Mutations in a nanobody against a streptococcal RelE/StbE toxin

The starting design is a nanobody with this sequence: EVQLLESGGGEVQPGGSLRLSCAASGFTFRLSVLSWYRQAPGKQREWVSVIYVFDITKYAESVKGRFTISRDNAKNTLYLQMSSLRAEDTAVYYCAKGDRYTTSVGVEDYDYWGQGTLVTVKP

Its target is a Streptococcus addiction module toxin of the RelE/StbE family: MDYKIIYYTGALETLVEIKECIINNFKSETSAKKVVDNIMQKISALEIFPEVGFDADERFGKTLDKRHKTRGLTIEKDYIALYFVNDEKKEVIITHIVSTRSDYVKLFK

In silico complex, binder last:
Amino acid sequence: MDYKIIYYTGALETLVEIKECIINNFKSETSAKKVVDNIMQKISALEIFPEVGFDADERFGKTLDKRHKTRGLTIEKDYIALYFVNDEKKEVIITHIVSTRSDYVKLFK
Amino acid sequence: EVQLLESGGGEVQPGGSLRLSCAASGFTFRLSVLSWYRQAPGKQREWVSVIYVFDITKYAESVKGRFTISRDNAKNTLYLQMSSLRAEDTAVYYCAKGDRYTTSVGVEDYDYWGQGTLVTVKP
């Protein structure tokens, strides 16, 4: 049974920012679209394999969100999609998309 | 307040073309998943096409190759270009938006619907 993917508005805004950054740096809308399409395509695999991502709390040594178990999906070495799974509703909720080169753990207090 | 207003319906001969428009307001249009649905007399509402962020599109098999969904983020307007129309395309066409950004195309994922615009393809 396939899971439904739900994006938080903040995660969608990050995808827009990634696209804009690539356009600004490489002057290519085609390349920017390919990057964001690939991110969303990799995330869509969670429809079938919702628990494939790593345990983010374990990796970072702290509880990132007390309301749910945070998982991470690494995308092409450059990004991580942070998400949780609602098994009852069969939903995967994408909360953040972050760069692997950023100190994104600071986003969680 | 979310508002969706369809226009562009009418009568057309088989093989003809029409372009439907959906004027939208009250939400962040460029970040929304938007769909066209249709309802023929005596039938359940049927998904036709969806457009996602970055203009990723999908189509029902019955319309693939004949219909094109698109949007203009500057005008907050969703479009459905219909060509090679057939009698079975006769229906009221609706644009739809959900509160959550979801990859599903089920009717239950859409919370806001326009009033519909009638397309009649003469037999």
């Amino acid at each position: 049974m396939d899971y439904k993917i739900i994006y938080y508005t903040g995660a969608l805004e990050t995808l827009v920012e990634i696209k804009e950054c690539i356009i600004n740096n490489f002057k290519s809308e085609t390349s920017a679209k390919k990057v964001v399409d690939n991110i969303m395509q990799k995330i869509s695999a969670l429809e079938i394999f919702p628990e494939v991502g790593f345990d983010a709390d374990e990796r970072f040594g702290k509880t990132l969100d007390k309301r749910h178990k945070t998982r991470g999906l690494t995308i092409e070495k450059d990004y991580i999609a942070l998400y949780f799974v609602n098994d009852e509703k069969k939903e995967v909720i994408i909360t953040h998309i972050v760069s692997t080169r950023s100190d994104y753990v600071k986003l969680f207090k | 307040e979310v508002q969706l207003l369809e226009s562009g319906g009418g009568e057309v001969q088989p093989g003809g073309s029409l372009r439907l428009s959906c004027a939208a307001s009250g939400f962040t249009f460029r970040l929304s998943v938007l769909s066209w649905y249709r309802q023929a007399p005596g039938k359940q509402r049927e998904w036709v096409s969806v457009i996602y962020v970055f203009d990723i599109t999908k189509y029902a098999e019955s319309v693939k190759g004949r219909f094109t969904i698109s949007r203009d983020n500057a005008k907050n307007t969703l479009y459905l270009q219909m060509s090679s129309l057939r009698a079975e395309d006769t229906a009221v066409y609706y644009c739809a938006k959900g509160d959550r950004y979801t990859t599903s195309v089920g009717v239950e994922d859409y919370d806001y619907w326009g009033q519909g615009t009638l397309v009649t393809v003469k037999p």

Every structure and effect reported here comes from computer prediction, not measurement. Residues are numbered sequentially along each chain, without an antibody numbering scheme.

On the target's helices, binder L31 in CDR1 rests against target L12. In CDR2, V53 meets target M40, I56 meets target D37, and F54 lies among target L15, V16, K19, V36 and M40. CDR3 follows a target strand, where Y101 and T103 pair backbone to backbone with target Y7 and I5. Binder R100 and D109 form salt bridges with target E91 and K4, respectively. Each candidate is made from the parent sequence, the best design so far.

1. What would you expect if Y52N/V53A were applied to the binder? Expect stronger binding, probably. A53 gives up valine's packing against target M40, while N52 just grazes that methionine. Binder R30 and L31 gain contacts with target E13, and F54 trades target K19 for L12, although Y101 loses its packing against target Y7. The smaller side chains may let the loops settle differently. Both mutations enter the parent sequence.

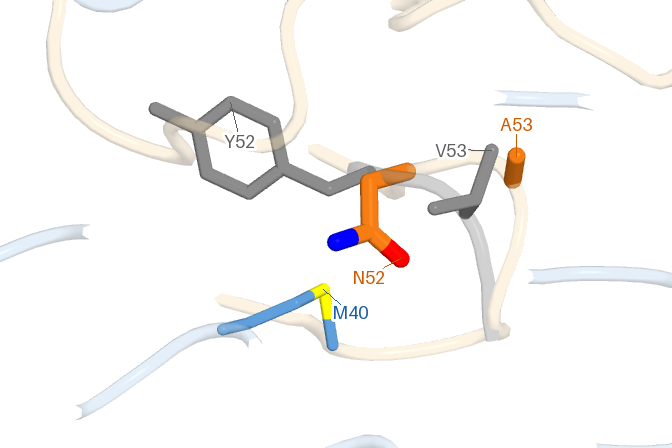
V53A and Y52N near target M40, with old side chains gray, new ones orange and target residues blue. The close-ups each come from a single predicted structure, whose polar contacts are dashed; some don't hold up in repeat predictions, and the text doesn't count them.

2. Is binding worse or better with L31R/Y101I/E108M? Far worse, by prediction. In the parent, L31 lies against target L12 and E13, Y101 covers target T9 and L12, and E108 pairs with target K4. The candidate cannot be placed reliably, so its contacts are unknown. Adding a charge and removing a ring beside the same target leucine may spoil a hydrophobic patch.

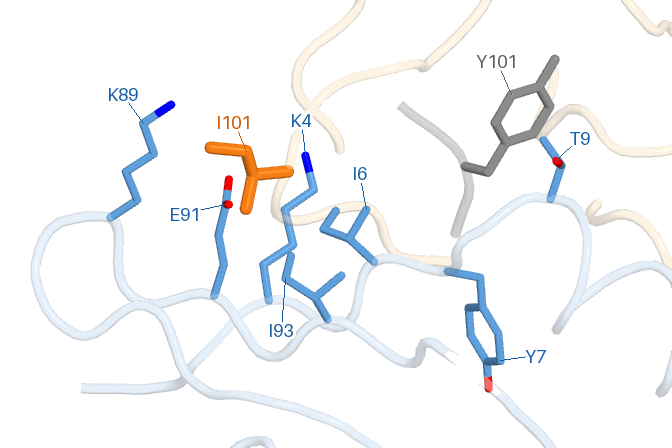
Y101I laid onto the parent's pose, near target I6, Y7 and T9.

3. Does R30Y/F54Y/I56L improve binding? No, predicted binding is much worse, and no dependable pose emerges. Tyrosine cannot replace the salt bridge from R30 to target E13. At position 54 it adds a hydroxyl among target L12, L15, V16, V36 and M40, where a polar group is probably costly to bury. I56 makes only light contact in the parent.

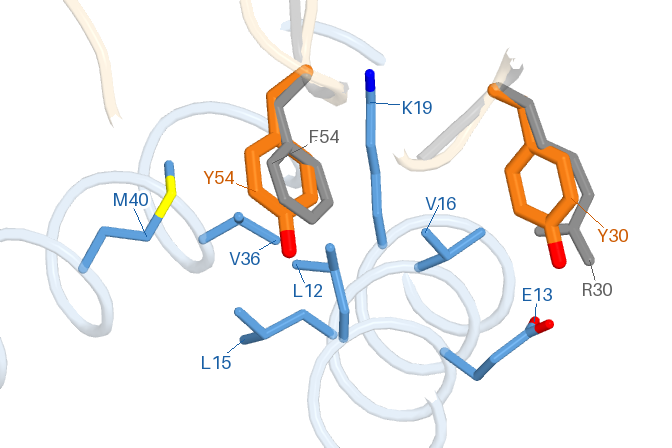
F54Y and R30Y laid onto the parent's pose, near target E13, L15, V16 and M40.

4. Does F54W/Y101N help or hurt? It hurts predicted binding badly, leaving the binder's position uncertain. Tryptophan may be too bulky for the space F54 fills between the target helices. Asparagine keeps a backbone that could pair with target Y7, but lacks the ring that covers target L12. Either mutation could be responsible.

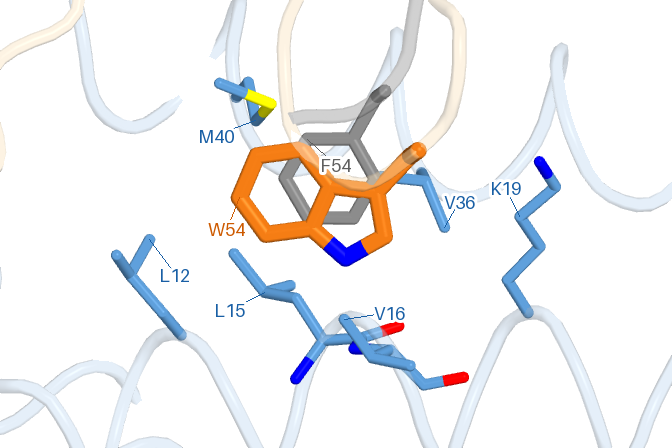
F54W among target L12, L15, V16, K19, V36 and M40.

5. What would you expect from A53N/F54V/T103A? Expect binding to strengthen. N53 hydrogen bonds to the backbone of target L12, where alanine had no steady contact. V54 keeps target L15, V16 and V36, releases L12 and M40, and adds packing and a backbone hydrogen bond with target K19. A103 meets target Y7 and M40 as threonine did. The new hydrogen bonds may outweigh the loss of binder E108's salt bridge. All three mutations are carried forward.

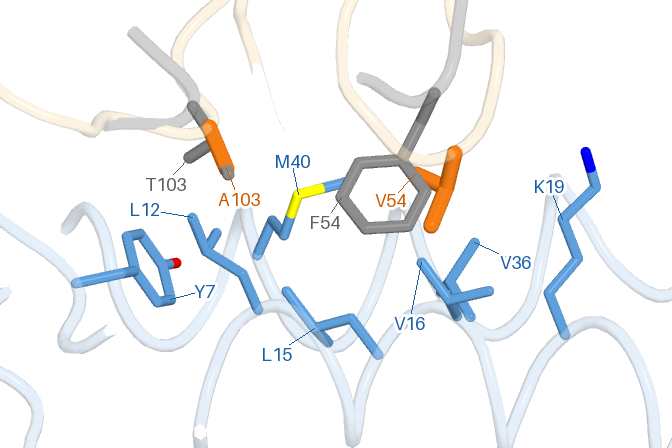
F54V and T103A with target Y7, L15, V16, K19, V36 and M40.

6. Is binding worse or better with N53M/A103M/D109Y? Worse, as modelled. M53 exchanges the hydrogen bond to target L12 for packing against target M40. M103 loses target Y7 and M40, and Y109 forfeits the salt bridge to target K4. Binder Y101 also loses its backbone pairing, which suggests that CDR3 loosens from the strand.

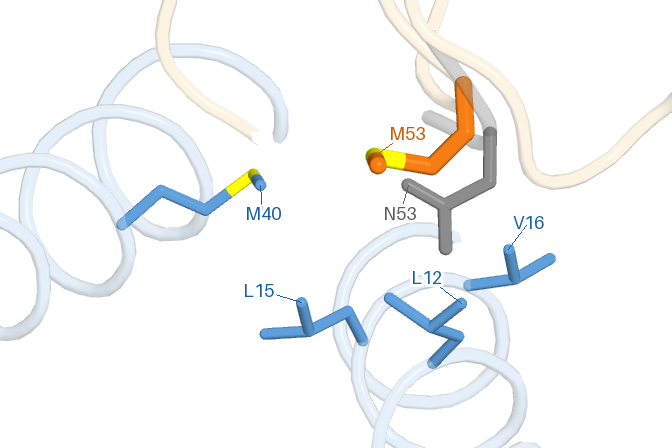
N53M beside target L12, L15, V16 and M40.

7. Does L31I/A103I improve binding? No, computed binding is far weaker. I31 keeps target E13 but shifts from target L12 to T9, while I103 touches the same residues as alanine. Isoleucine branches close to the backbone and may fit awkwardly, but these modest contact changes do not explain so large a drop.

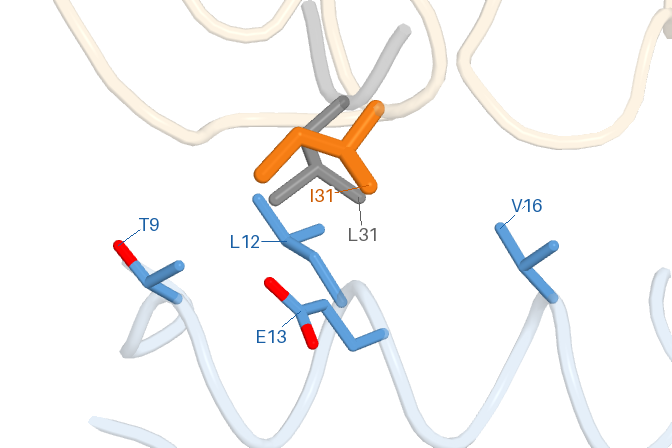
L31I beside target T9, L12, E13 and V16.

8. Does R30F/D55S/R100L help or hurt? It hurts greatly in the prediction, which yields no trustworthy complex. Each mutation removes a charge used in a salt bridge: R30 with target E13, D55 with target K19, and R100 with target E91. Losing these pairings across all three loops plausibly leaves the binder poorly oriented.

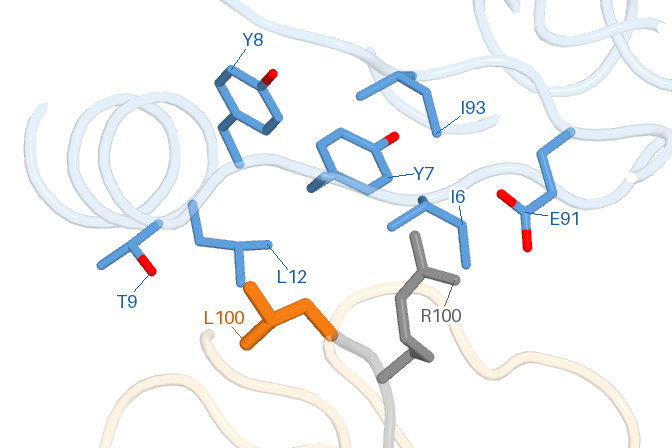
R100L laid onto the parent's pose, near target I6, E91 and I93.

9. What would you expect with V54Q/Y101T? Expect much weaker binding, with no clear docking arrangement. Glutamine brings a polar amide to where valine meets target L15, V16 and V36. Threonine is probably too short to replace tyrosine against target L12. Both changes would reduce hydrophobic packing.

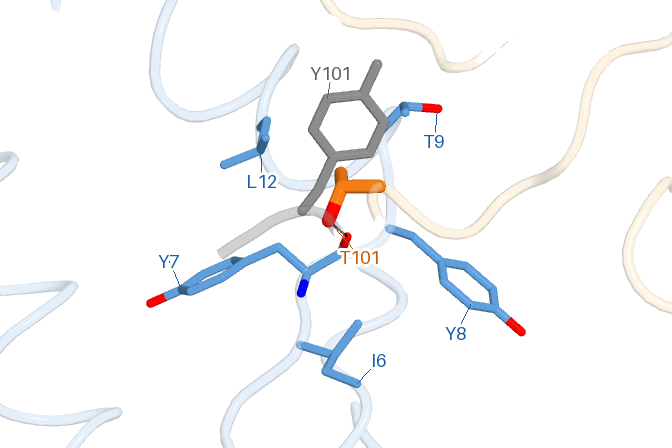
Y101T near target Y7, T9 and L12.

10. Is binding worse or better with R100P/T102V/A103T? It is predicted to be worse. P100 loses arginine's contacts with target I6 and E91. V102, which lacks threonine's hydroxyl, loses the hydrogen bond to the backbone of target I5 and only brushes target K4. T103 makes no steady contact, so this stretch of CDR3 appears to disengage.

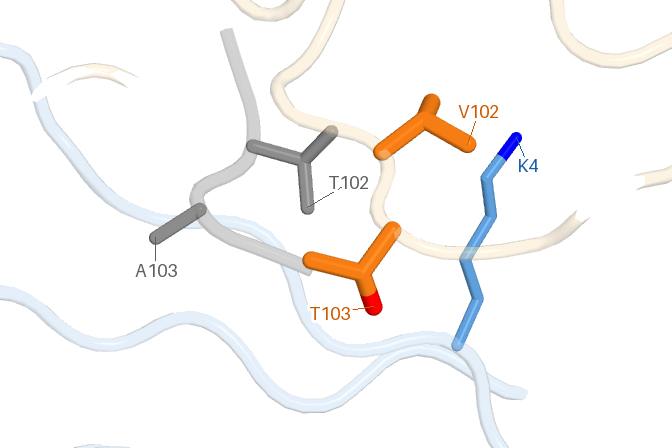
A103T and T102V near target K4, with the parent laid onto the new pose.

11. Does V54Y/Y101N/T102I improve binding? No, modelled binding falls sharply and the pose is unresolved. Tyrosine again puts a hydroxyl at the largely nonpolar helical site. The CDR3 mutations remove the ring that meets target L12 and the threonine that bonds to target I5, so both halves of the interface may suffer.

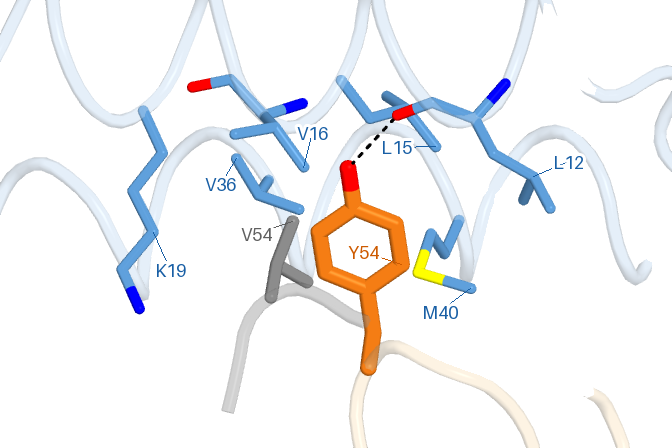
V54Y among target L15, V16, K19, V36 and M40.

12. Does N52F/D55S/R100T help or hurt? It hurts predicted binding severely, and the new contacts cannot be assigned. Phenylalanine adds bulk where N52 skims target M40, while the other mutations remove the charges paired with target K19 and E91. Unlike candidate 8, this one retains R30, which is evidently not enough to rescue it.

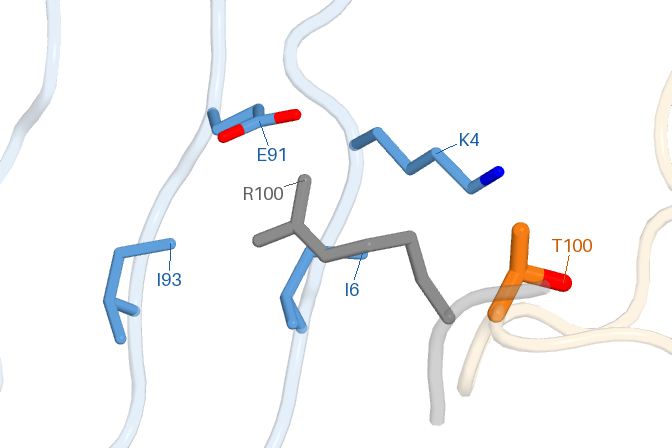
R100T laid onto the parent's pose, near target K4, I6, E91 and I93.

13. What would you expect if the binder carried L31R/I56K? Expect far weaker binding. L31 and I56 rest against the acidic target residues E13 and D37, so positive charges might seem suitable, yet no convincing pose results. The parent's side chains probably supply nonpolar packing, including that of L31 against target L12, which flexible charged residues replace poorly.

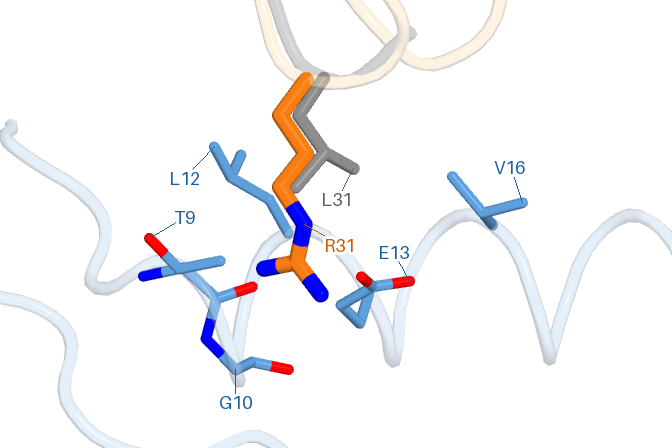
L31R laid onto the parent's pose, near target T9, L12, E13 and V16.

14. Is binding worse or better with V54W/D55V/R100W? Much worse in the prediction, with no settled placement. Tryptophan at 54 may crowd the helices, as suspected in candidate 4. V55 and W100 cannot form the salt bridges to target K19 and E91, and their added hydrophobic surface does not appear to compensate.

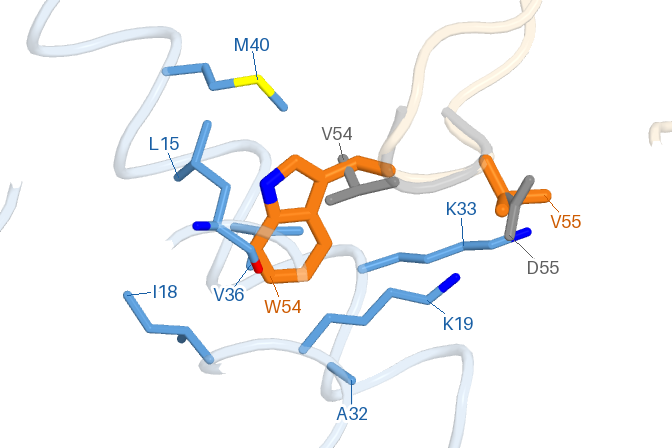
V54W and D55V laid onto the parent's pose, near target L15, K19, K33 and V36.

15. Does N52Y/N53V/R100P improve binding? No, it is predicted to weaken it greatly, and the geometry is unreliable. Positions 52 and 53 revert to their starting residues, removing the asparagine that bonds to target L12. Proline removes the charge facing target E91 and restricts the backbone just before the strand-pairing residue Y101.

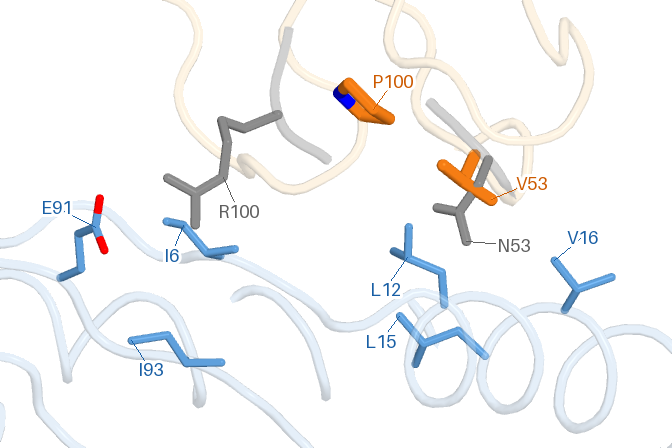
N53V and R100P with target I6, L12, V16 and E91.

16. Does N53V/R100G help or hurt? It hurts computed binding. V53 replaces the hydrogen bond to target L12 with glancing contacts, and G100 has no side chain to reach target I6 or E91. Binder V54 also slips off target V16, although I56 gains target K33. The drop is milder than in candidate 15, perhaps because N52 remains or because glycine is easier to accommodate than proline.

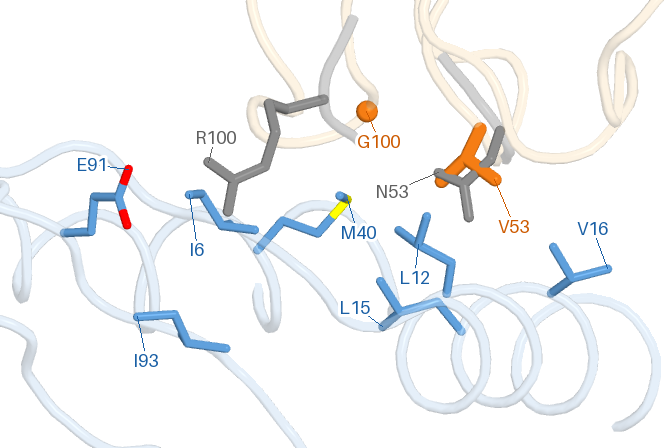
N53V and R100G with target I6, L12, V16, M40 and E91.

17. What would you expect from V54F/G98P/A103T? Expect much stronger binding. F54 adds target M40 to valine's packing partners, and T103 pairs its backbone with target I5. P98 makes no steady contact but may stiffen CDR3 in a useful shape. The gain comes despite lost contacts from L31 and N53 to target L12 and from D55 to target K19. A103T makes no such pairing in candidate 10, so context seems to matter, and no single mutation can take the credit. All three join the parent sequence.

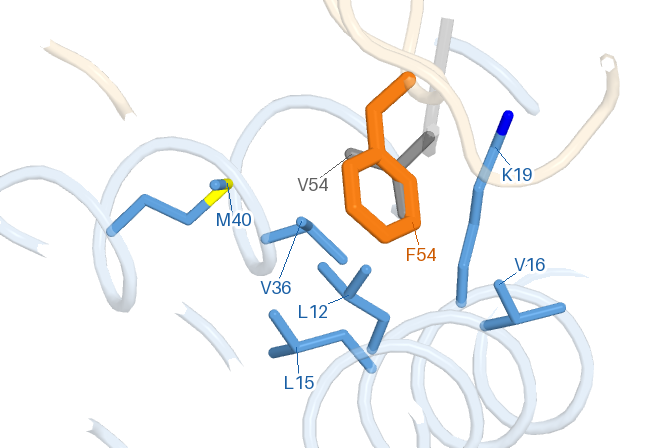
V54F among target L15, V16, K19, V36 and M40.

18. Is binding worse or better with N53A/R100E/S104G? Far worse, as predicted. E100 still lies against target I6, but the salt bridge is gone and its negative charge may repel target E91. A53 and G104 lose only faint contacts. Binder D55 and I56 release target K33 and D37, while L31 and Y101 gain target T9, suggesting a shifted fit.

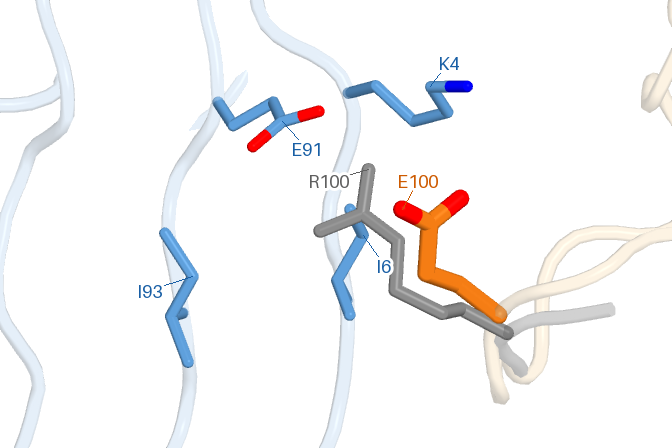
R100E near target K4, I6, E91 and I93.

The best design overall is candidate 17: EVQLLESGGGEVQPGGSLRLSCAASGFTFRLSVLSWYRQAPGKQREWVSVINNFDITKYAESVKGRFTISRDNAKNTLYLQMSSLRAEDTAVYYCAKPDRYTTSVGVEDYDYWGQGTLVTVKP

It differs from the start by Y52N/V53N/G98P, since F54 and T103 have returned, and it is predicted to bind far better.

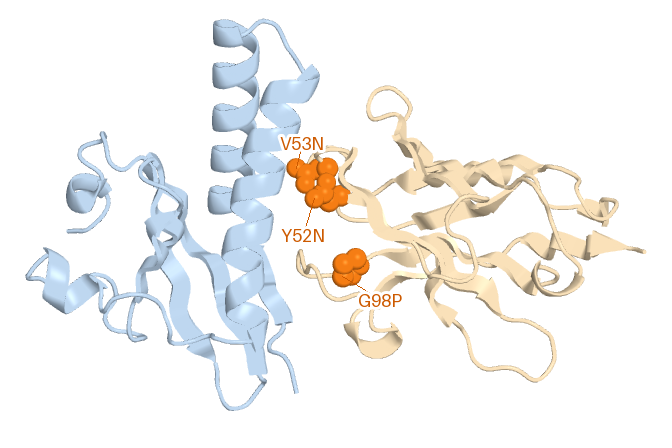
The final complex, with the target pale blue, the binder pale orange and the side chains changed from the start as orange spheres.

The predictions favor a binder that holds the target's helices and strand together. On the helices, they favor a nonpolar residue at binder position 54 against target L15, V16 and V36. Valine serves, and phenylalanine also reaches target M40. Binder L31 and I56 add flanking packing, and the backbone of D55 bonds to target K33.

Along the strand, they favor an aromatic Y101 against target Y7 and L12, hydrogen bonds from Y101, T102 and T103 to the target backbone, and complementary charges: R100 for target E91 and D109 for target K4. Binder N52, N53 and P98 make little direct contact and may act through loop shape.

The predictions disfavor tryptophan, tyrosine or glutamine at binder position 54, arginine or isoleucine at 31, large hydrophobic residues at 103, and every replacement tried for R100 or Y101. Because these mutations always come with others, each warning about a single position remains an inference.